Designing an antibody Fv against a Streptomyces DUF4268 protein

The target is a DUF4268 domain-containing protein from an unclassified Streptomyces, and the sequence used here may be just one domain of it.

Target sequence: MGIFGSPGGFQIVVLEYMPLRRFGLFQILLNGWPMGDGSTTAFYPHYCDLQDLARLAESGEPHERHQLSLGDTFDHMQVDAEMTDRAILFSFRSHDENSQWREAQVDKREFLTVWSQAAACIETILAQANES

Starting antibody: VH: QVQLQQSDAELVKPGASVKISCKASGYDFVRFTIHWVKQKPEQGLEWIGYILAKYGTTKYNEKFKGKATLTADKSSSTAYMQLNSLTSEDSAVYFCKMGAFLYWGQGTTLTVSS VL: DIVMTQSQKFMSTSLGNRVSVTCKASQNINHHVAWFQQKPGQSPKTLIYSSEYRESGVPDRFTGSGSGTDFTLTINNVQSEDLAEYFCQQHNGYSITFGGGTKLEIK

Folding the sequences together gives this model.
């Protein structure tokens, strides 16, 4: 488990909950704002989504988009990621009709560094869950 | 181990109401959504809605707004679905489910008599 | 919203064969599909989520594949206990929709 990235900036939080090893808190913070409501989720869908986003950050064209699903209980959050030349533009809000869109940019190199650390953590968690 | 134990089958008259329960064990109940699903032969599976007990948050399929009411009791780790103004179209098996795709309850058969 | 279509309502096979159950989404849902098995008289059981991730306790002869709009559940070396109905479900957002189901019979 761990917290990866810079406080007040871009962070990814991975906290494993026992005994349901494949589940826990997965949270992305953008400019210190947490995405999602902090509900428990399966790690694998987020791993898949962020791996896809990482591929786009490495080789995607500007304006390419990826929609994030932030867990099996991600019920009030829409999160879109759009590529620019040097950054990922995140746009997010809850599905509540009164919610406002928020935006944040994350430098692609910063994203790739932080995600590589969080991904390794998740890979370890998932490997340990499969050994039992 | 995760378990969702639903209340027993119900036989009721048209116009009545029924409250189906779903008791959870083996995980932190308040931190996962409980979804409710209706199954009729020939019509397949329909999503009714969910509740997240931690905040009392509910969402409903528009088709079931006014028909179904979802509640939860944190202290007993139990979710409830009340169905109102029952008709024969409400005869079905109803499932609770942990999260969007995780574990299913055993189902509760509701029969609205003719 | 998102329509999940299972074009094959019924399939019949023999023990040991490989079968593929297909599911098509009306829009791109990335990897966000789950597969359930429902045996006669029982509740559904989760087999796979995120298109390919097998749930704990599910035999490795069940595999999932696909992304975007086209998804497949493959059952290798079909066993007699695989007599069931198989449903896909999208989990791309808070609103859940299901495929119509595919009933598998074992000759």
């Amino acid at each position: 488990m761990g917290i990866f990235g810079s406080p007040g900036g871009f962070q990814i939080v991975v906290l494993e909950y026992m005994p349901l090893r494949r589940f826990g808190l997965f949270q992305i913070l953008l400019n210190g704002w947490p995405m999602g409501d902090g509900s428990t989720t399966a790690f694998y869908p987020h791993y898949c989504d962020l791996q896809d986003l990482a591929r786009l950050a490495e080789s995607g064209e500007p304006h390419e988009r990826h929609q994030l699903s932030l867990g099996d209980t991600f019920d009030h959050m829409q999160v879109d990621a759009e590529m620019t030349d040097r950054a990922i533009l995140f746009s997010f809000r809850s599905h509540d009709e009164n919610s406002q869109w928020r935006e944040a940019q994350v430098d692609k190199r910063e994203f790739l560094t932080v995600w590589s650390q969080a991904a390794a953590c998740i890979e370890t968690i998932l490997a340990q869950a499969n050994e039992s | 181990q995760v378990q969702l134990q639903q209340s027993d089958a119900e036989l009721v008259k048209p116009g009545a109401s029924v409250k189906i329960s779903c008791k959870a064990s083996g995980y932190d109940f308040v931190r996962f959504t409980i979804h409710w699903v209706k199954q009729k032969p020939e019509q397949g599976l329909e999503w009714i809605g969910y509740i997240l007990a931690k905040y009392g948050t509910t969402k409903y399929n528009e088709k079931f707004k006014g028909k179904a009411t979802l509640t939860a009791d944190k202290s007993s780790s139990t979710a409830y679905m009340q169905l109102n103004s029952l008709t024969s179209e409400d005869s079905a098996v109803y499932f609770c489910k942990m999260g969007a795709f995780l574990y299913w309850g055993q189902g509760t058969t509701l029969t609205v008599s003719s | 919203d998102i329509v999940m279509t299972q074009s094959q309502k019924f399939m019949s096979t023999s023990l040991g064969n490989r079968v593929s159950v297909t599911c098509k989404a009306s829009q791109n849902i990335n990897h966000h599909v789950a597969w359930f098995q429902q045996k006669p008289g029982q509740s559904p059981k989760t087999l796979i989520y995120s298109s390919e991730y097998r749930e704990s306790g599910v035999p490795d002869r069940f595999t999932g594949s696909g992304s975007g709009t086209d998804f497949t559940l493959t059952i290798n070396n079909v066993q007699s206990e695989d007599l069931a109905e198989y449903f896909c479900q999208q989990h791309n957002g808070y609103s859940i929709t299901f495929g119509g189901g595919t009933k598998l019979e074992i000759k």

The site combines helical residues, including Tyr44, Pro45, Asp49 and Asp52, with loops that carry hydrophobic Leu20 and Phe23, basic Arg22, and acidic Asp37, Asp72 and Asp75. Antibody residues are marked VH or VL and numbered sequentially along each chain, while unmarked residues belong to the target.

Each variant is built on the best design so far, called the baseline, and compared with it. All structures and changes in binding are computed predictions, not measurements.

1. VH Ala100 in CDR-H3 rests against Asp72, and VL Asn30 in CDR-L1 hydrogen-bonds to the Gln67 backbone. What happens when VH A100Y/VL N30R enlarges both? Result: The variant is predicted to weaken binding greatly and is discarded. No reliable bound arrangement emerges, so contacts cannot show which replacement is responsible.

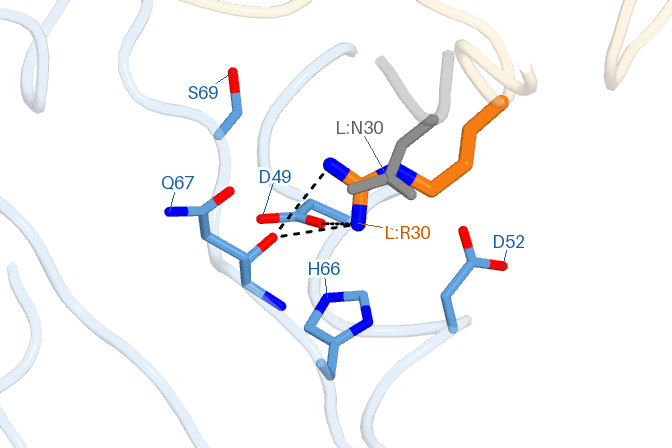
VL N30R is shown with the old side chain in gray, the new one in orange, and target residues including Asp49, Asp52 and Gln67 in blue. Throughout, dashed lines are the polar contacts of just the one model drawn; the description keeps to bonds found in a majority of the models.

2. VH Tyr50 and VH Tyr103 only graze His76 and Arg22, respectively, whereas VH Phe101 lies against Ala42 and Asp72, and VL Ser50 against Tyr44 and Pro45. How does VH Y50L/F101S/Y103I with VL S50Q fare? Result: Predicted binding weakens sharply, and the starting design stays. The antibody cannot be placed with confidence. Removing three aromatic rings may cost packing, but the four replacements cannot be judged separately.

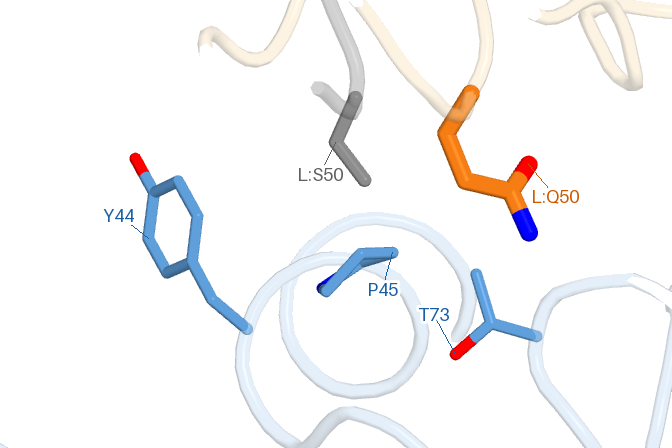
VL S50Q is shown beside target Tyr44, Pro45 and Thr73.

3. VH Tyr50 brushes His76, and VL Tyr94 in CDR-L3 leans on His95. What comes of charging both positions with VH Y50E/VL Y94R? Result: This pair is predicted to weaken binding and is dropped. VL Arg94 still meets His95, but VH Glu50 finds no lasting partner. The antibody shifts, gaining a salt bridge from VH Lys59 to Asp75 and losing the contact of VH Phe101 with Asp72. These mixed changes offer no clear explanation.

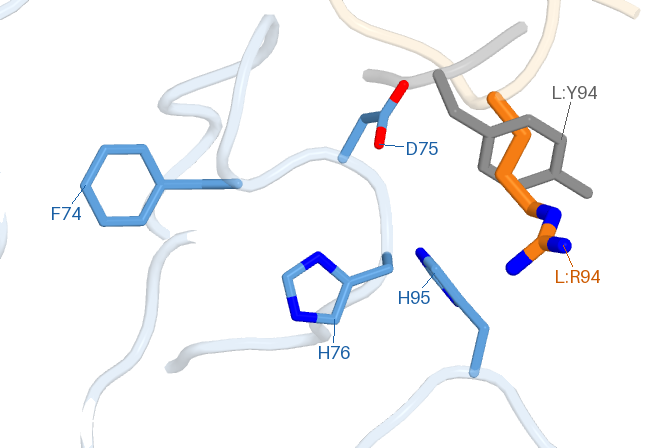
VL Y94R appears with target Asp75, His76 and His95.

4. VH Leu52 touches Ser39, while VL Tyr49, VL Ser50 and VL Tyr53 together cover Arg22, Ala42, Tyr44 and Pro45. What does VH L52P with VL Y49G/S50N/Y53L do? Result: A large weakening of binding is predicted, so the baseline stands. There is no dependable model of the complex. Losing two rings near the target helix could matter, as could the backbone effects of proline and glycine.

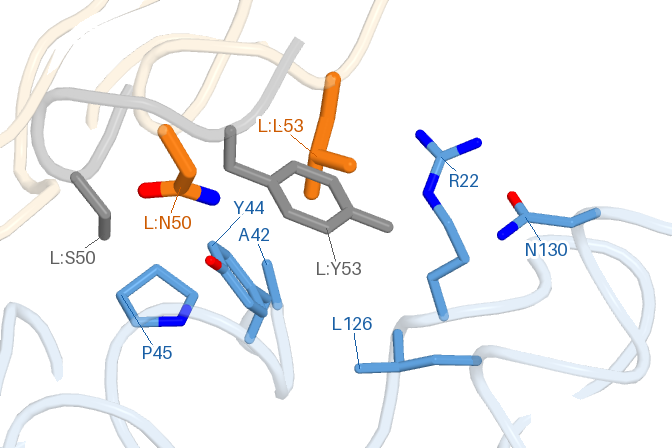
VL S50N/Y53L is shown near target Arg22, Tyr44 and Pro45.

5. VH Arg31 contacts Tyr17 and shares a backbone hydrogen bond with Thr40. VH Leu52 meets Ser39, VH Ala100 meets Asp72, and VL Asn30 bonds to the Gln67 backbone. What follows from VH R31G/L52N/A100R with VL N30R? Result: The variant is predicted to strengthen binding and becomes the baseline. In a shifted pose, VH Arg100 keeps the Asp72 contact and forms a salt bridge with Asp75, while VL Arg30 pairs with Asp49 and Asp52. VH Gly31 retains the Thr40 bond, which needs no side chain, and VH Asn52 skims Asp37 and Ser39. Matching positive charges to acidic patches probably helps, though no replacement is isolated. VL N30R was also in variant 1, so its context evidently matters.

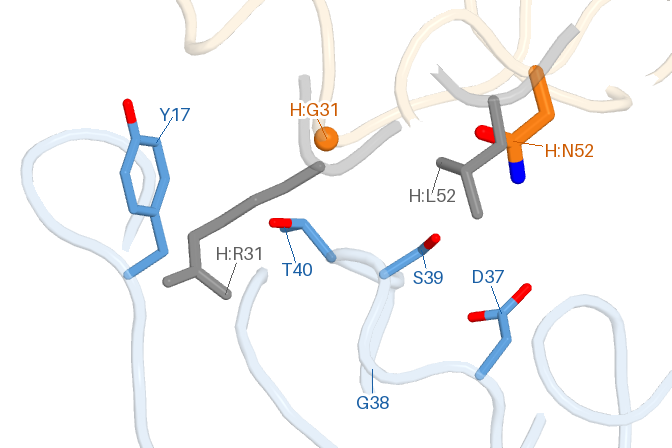
VH R31G/L52N is shown with target Tyr17, Asp37, Ser39 and Thr40.

6. In this baseline, VH Tyr27 lightly touches Tyr17 and Leu20, and VH Thr33 has no stable contact. How does the CDR-H1 pair VH Y27F/T33K compare? Result: Binding is predicted to strengthen, and both replacements carry forward. VH Phe27 only grazes Tyr17, but VH Lys33 forms salt bridges with Asp37 and Asp75 and bonds to the Asp72 backbone, while VH Arg100 gives up its Asp75 bridge. The lysine is the likelier contributor, since its long, positive side chain reaches acids that threonine does not.

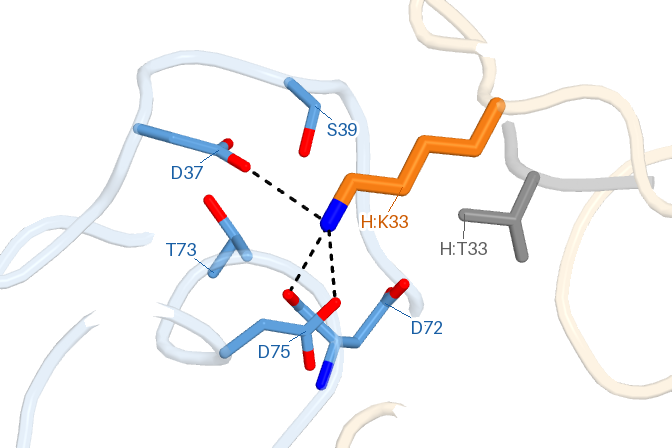
VH T33K is shown among target Asp37, Asp72 and Asp75.

7. VH Arg100 now forms a salt bridge with Asp72, and VL Glu55 forms one with Arg22. What if VH R100Y/VL E55N removes both charges? Result: Predicted binding is essentially unchanged, and the baseline is retained. VL Asn55 has no steady partner, while VH Tyr100 lies against Gly71 and Asp72 and bonds to the Asp72 backbone. VL Tyr53 also gains a hydrogen bond to Arg22. Either the new contacts compensate, or these bridges contribute little.

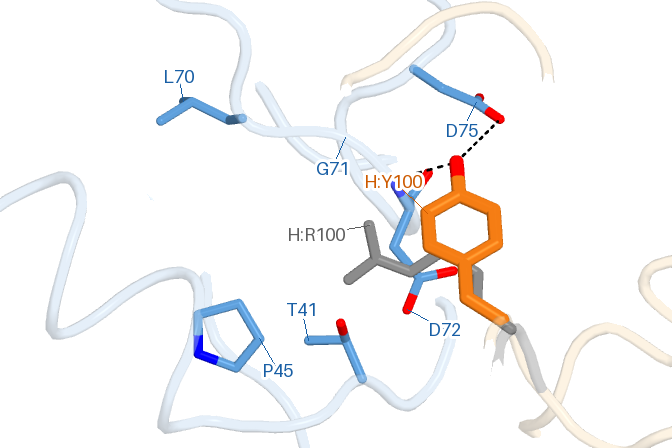
VH R100Y appears beside target Gly71, Asp72 and Asp75.

8. VH Tyr103 sits at the edge of Leu20 and Arg22. VL Tyr53 in CDR-L2 rests on Arg22 and Tyr44 and hydrogen-bonds to Asn130. What is the effect of exchanging their rings in VH Y103H/VL Y53W? Result: The exchange is predicted to weaken binding and is not kept. VL Trp53 spreads onto Leu126 and Asn130 but lacks the hydrogen bond, and VH His103 makes no lasting contact. The broader packing apparently does not repay what is lost.

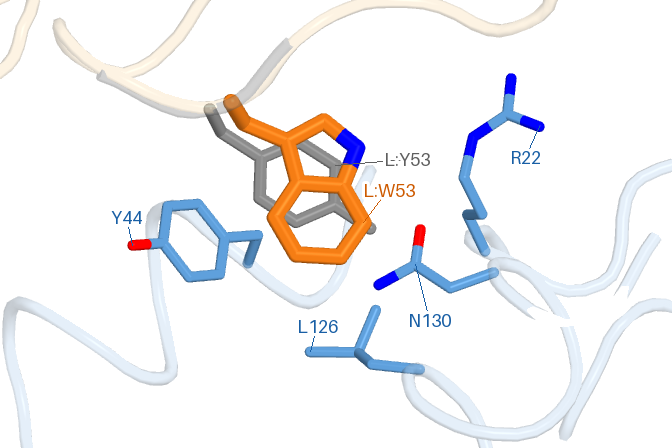
VL Y53W is shown with target Arg22, Tyr44, Leu126 and Asn130.

9. VL Tyr53 contacts Arg22, Tyr44 and Asn130, while VL Tyr94 now lies against Asp75 and bonds to it through its own backbone. How does VL Y53F/Y94E perform? Result: Modelled binding weakens, so both tyrosines stay. VL Phe53 keeps only Tyr44. VL Glu94 remains against Asp75, which loses its bonds to VH Lys33 and VH Tyr50 but pairs with VH Arg100. Repulsion between neighboring acids is a plausible cost, and the missing hydroxyl on VL Phe53 may add to it.

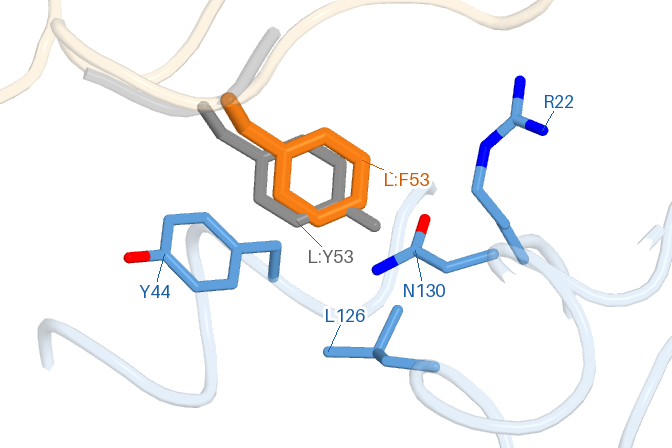
VL Y53F appears with target Arg22, Tyr44 and Asn130.

10. VH Tyr55 just reaches Asp37, and VL His32 hydrogen-bonds to Asp49. What happens when VH Y55F/VL H32L makes both less polar? Result: The variant is predicted to weaken binding severely and is set aside. VH Phe55 stays marginal, but VL Leu32 cannot bond to Asp49, and neighboring VL His31 loses contacts with Pro45 and Asp49. Depriving this carboxylate of a polar partner seems the likelier cause.

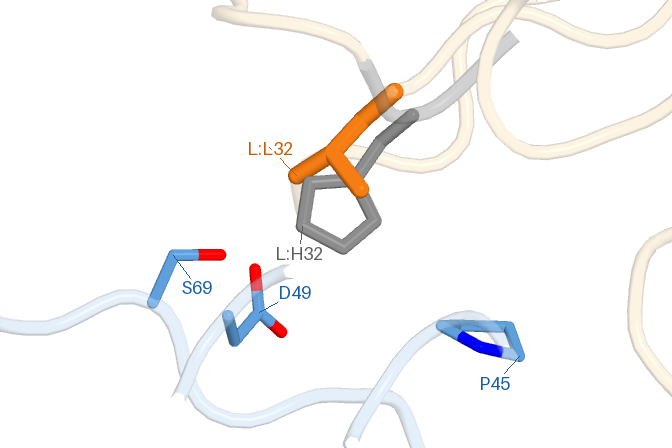
VL H32L is shown near target Pro45, Asp49 and Ser69.

11. In the current baseline, VL Arg30 rests on His66, and VL Tyr53 still meets Arg22, Tyr44 and Asn130. What does relocating the positive charge with VL R30Q/Y53R do? Result: Binding is predicted to stay about level, and neither replacement is adopted. VL Gln30 hydrogen-bonds to Asp52, and VL Arg53 lies along Tyr44. Both positions may accept other polar side chains, although opposing effects could also cancel.

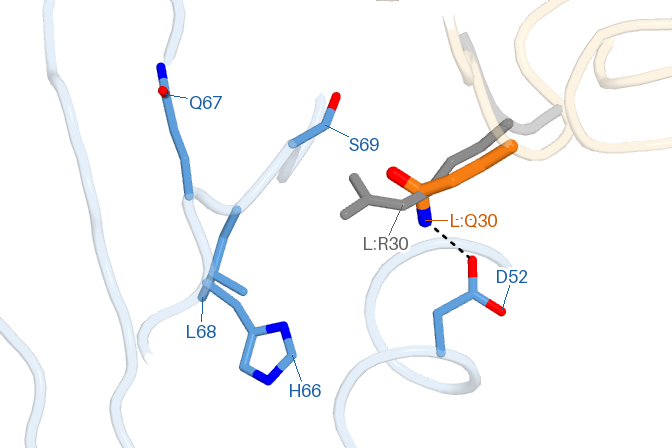
VL R30Q appears beside target Asp52, His66 and Gln67.

12. VH Phe32 nestles against Tyr17, Phe23 and Thr40, and VL Tyr94 against Asp75. How does VH F32N/VL Y94K turn out? Result: These replacements are predicted to weaken binding, leaving the baseline in place. VH Asn32 scarcely reaches Thr40, and VL Lys94 finds no stable partner despite its positive charge. Lost aromatic packing at either position probably accounts for the decline.

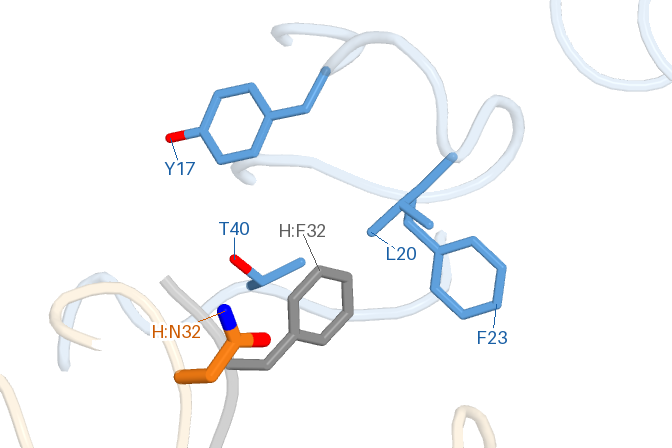
VH F32N is shown with target Tyr17, Phe23 and Thr40.

13. VH Leu102 in CDR-H3 touches Phe23, whereas VL Ile96 in CDR-L3 has no consistent target contact. What comes of VH L102F/VL I96T? Result: The pair is predicted to strengthen binding and forms the new baseline. VH Phe102 covers both Phe23 and Ala42, and VH Met98 joins in against Phe23. Elsewhere, VL His31 gains a bond to Asp52, and VH Arg100 takes over Asp75 from VH Lys33. The larger ring plausibly fills the hydrophobic patch better. VL Thr96 stays off the target, but it could act indirectly.

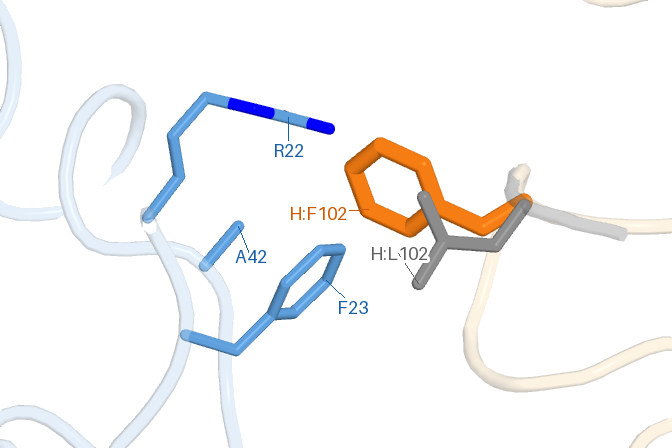
VH L102F appears with target Arg22, Phe23 and Ala42.

14. VH Tyr55 brushes Asp37, and the framework residue VL Tyr49 lies over Tyr44 and Pro45. What if both become leucine in VH Y55L/VL Y49L? Result: Predicted binding weakens, and the tyrosines are retained. Each leucine keeps the same neighbors, and polar contacts even appear elsewhere, so the contacts do not explain this outcome.

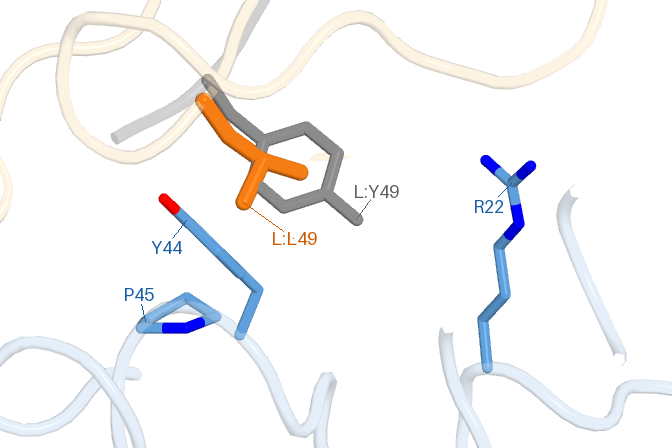
VL Y49L is shown beside target Arg22, Tyr44 and Pro45.

15. VL His31 sits against Cys48 and Asp49 and hydrogen-bonds to Asp49 and Asp52, while VL Tyr53 now touches only Tyr44. How does VL H31L/Y53I fare? Result: It is predicted to weaken binding and is passed over. VL Leu31 keeps Cys48 but loses the bonds to both acids. VL Ile53 still meets Tyr44, although VL Tyr49 no longer does. As in variant 10, leucine seems a poor partner for this acidic helix.

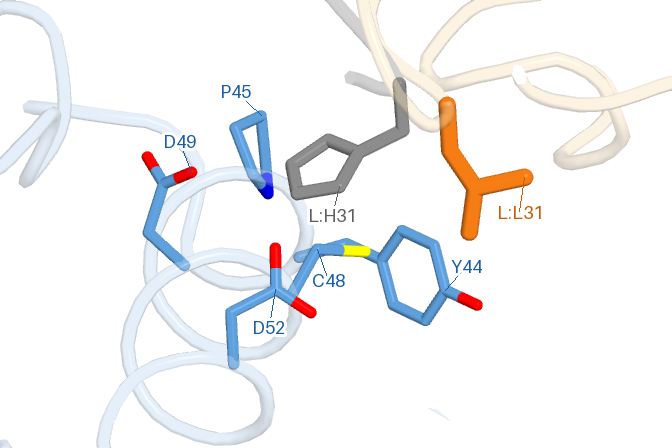
VL H31L appears with target Cys48, Asp49 and Asp52.

16. VH Phe32 presses against Phe23 and Thr40, and VL Glu55 pairs with Arg22. What is the effect of VH F32I/VL E55Y? Result: Binding is expected to weaken, so the baseline holds. VH Ile32 loses Phe23 and only grazes Thr40, and VL Tyr55 makes no steady contact. Because variant 7 loses the same salt bridge without a net penalty, the missing VH ring is the stronger suspect.

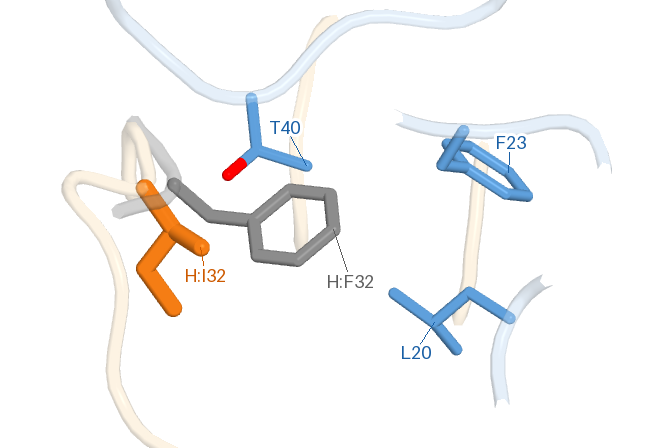
VH F32I is shown near target Leu20, Phe23 and Thr40.

The best design overall is variant 13, which carries VH Y27F/R31G/T33K/L52N/A100R/L102F and VL N30R/I96T. Together these replacements are predicted to strengthen binding greatly over the start, and the interface is modelled with confidence.

Final antibody: VH: QVQLQQSDAELVKPGASVKISCKASGFDFVGFKIHWVKQKPEQGLEWIGYINAKYGTTKYNEKFKGKATLTADKSSSTAYMQLNSLTSEDSAVYFCKMGRFFYWGQGTTLTVSS VL: DIVMTQSQKFMSTSLGNRVSVTCKASQNIRHHVAWFQQKPGQSPKTLIYSSEYRESGVPDRFTGSGSGTDFTLTINNVQSEDLAEYFCQQHNGYSTTFGGGTKLEIK

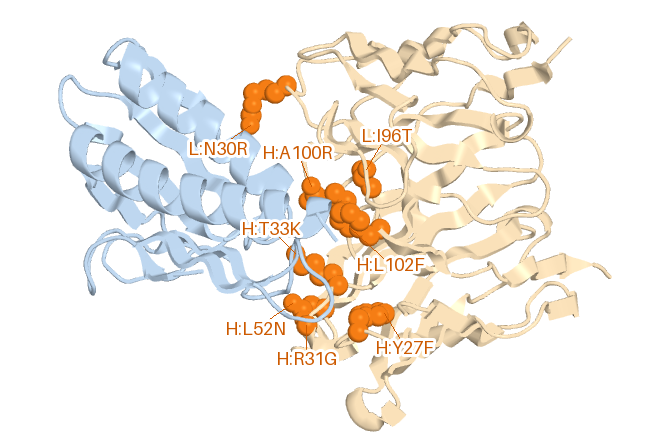
The whole final complex shows the target in pale blue and the antibody in pale orange, with side chains that differ from the start as orange spheres.

The predictions favor positive charges and hydrogen-bond donors facing the target's acids. VH Lys33 and VH Arg100 serve the loops bearing Asp37, Asp72 and Asp75, while VL Arg30, VL His31 and VL His32 engage helical Asp49 and Asp52. The arginines look negotiable, since variants with VH Tyr100 or VL Gln30 hold level.

Aromatic packing supplies much of the rest. The models favor VH Phe32 and VH Phe102 around Phe23, VL Tyr49 and VL Tyr53 at Tyr44, and VL Tyr94 against Asp75. VH Gly31 holds Thr40 through its backbone alone, and VL Glu55 offers Arg22 a salt bridge that may be dispensable.

The predictions discourage leucine in place of the CDR-L1 histidines, smaller nonaromatic residues at VH position 32, either charge at VL position 94, and more hydrophobic residues at VL position 53. Stripping several interface rings at once also fares poorly. Because every variant combines replacements, each of these preferences remains an inference.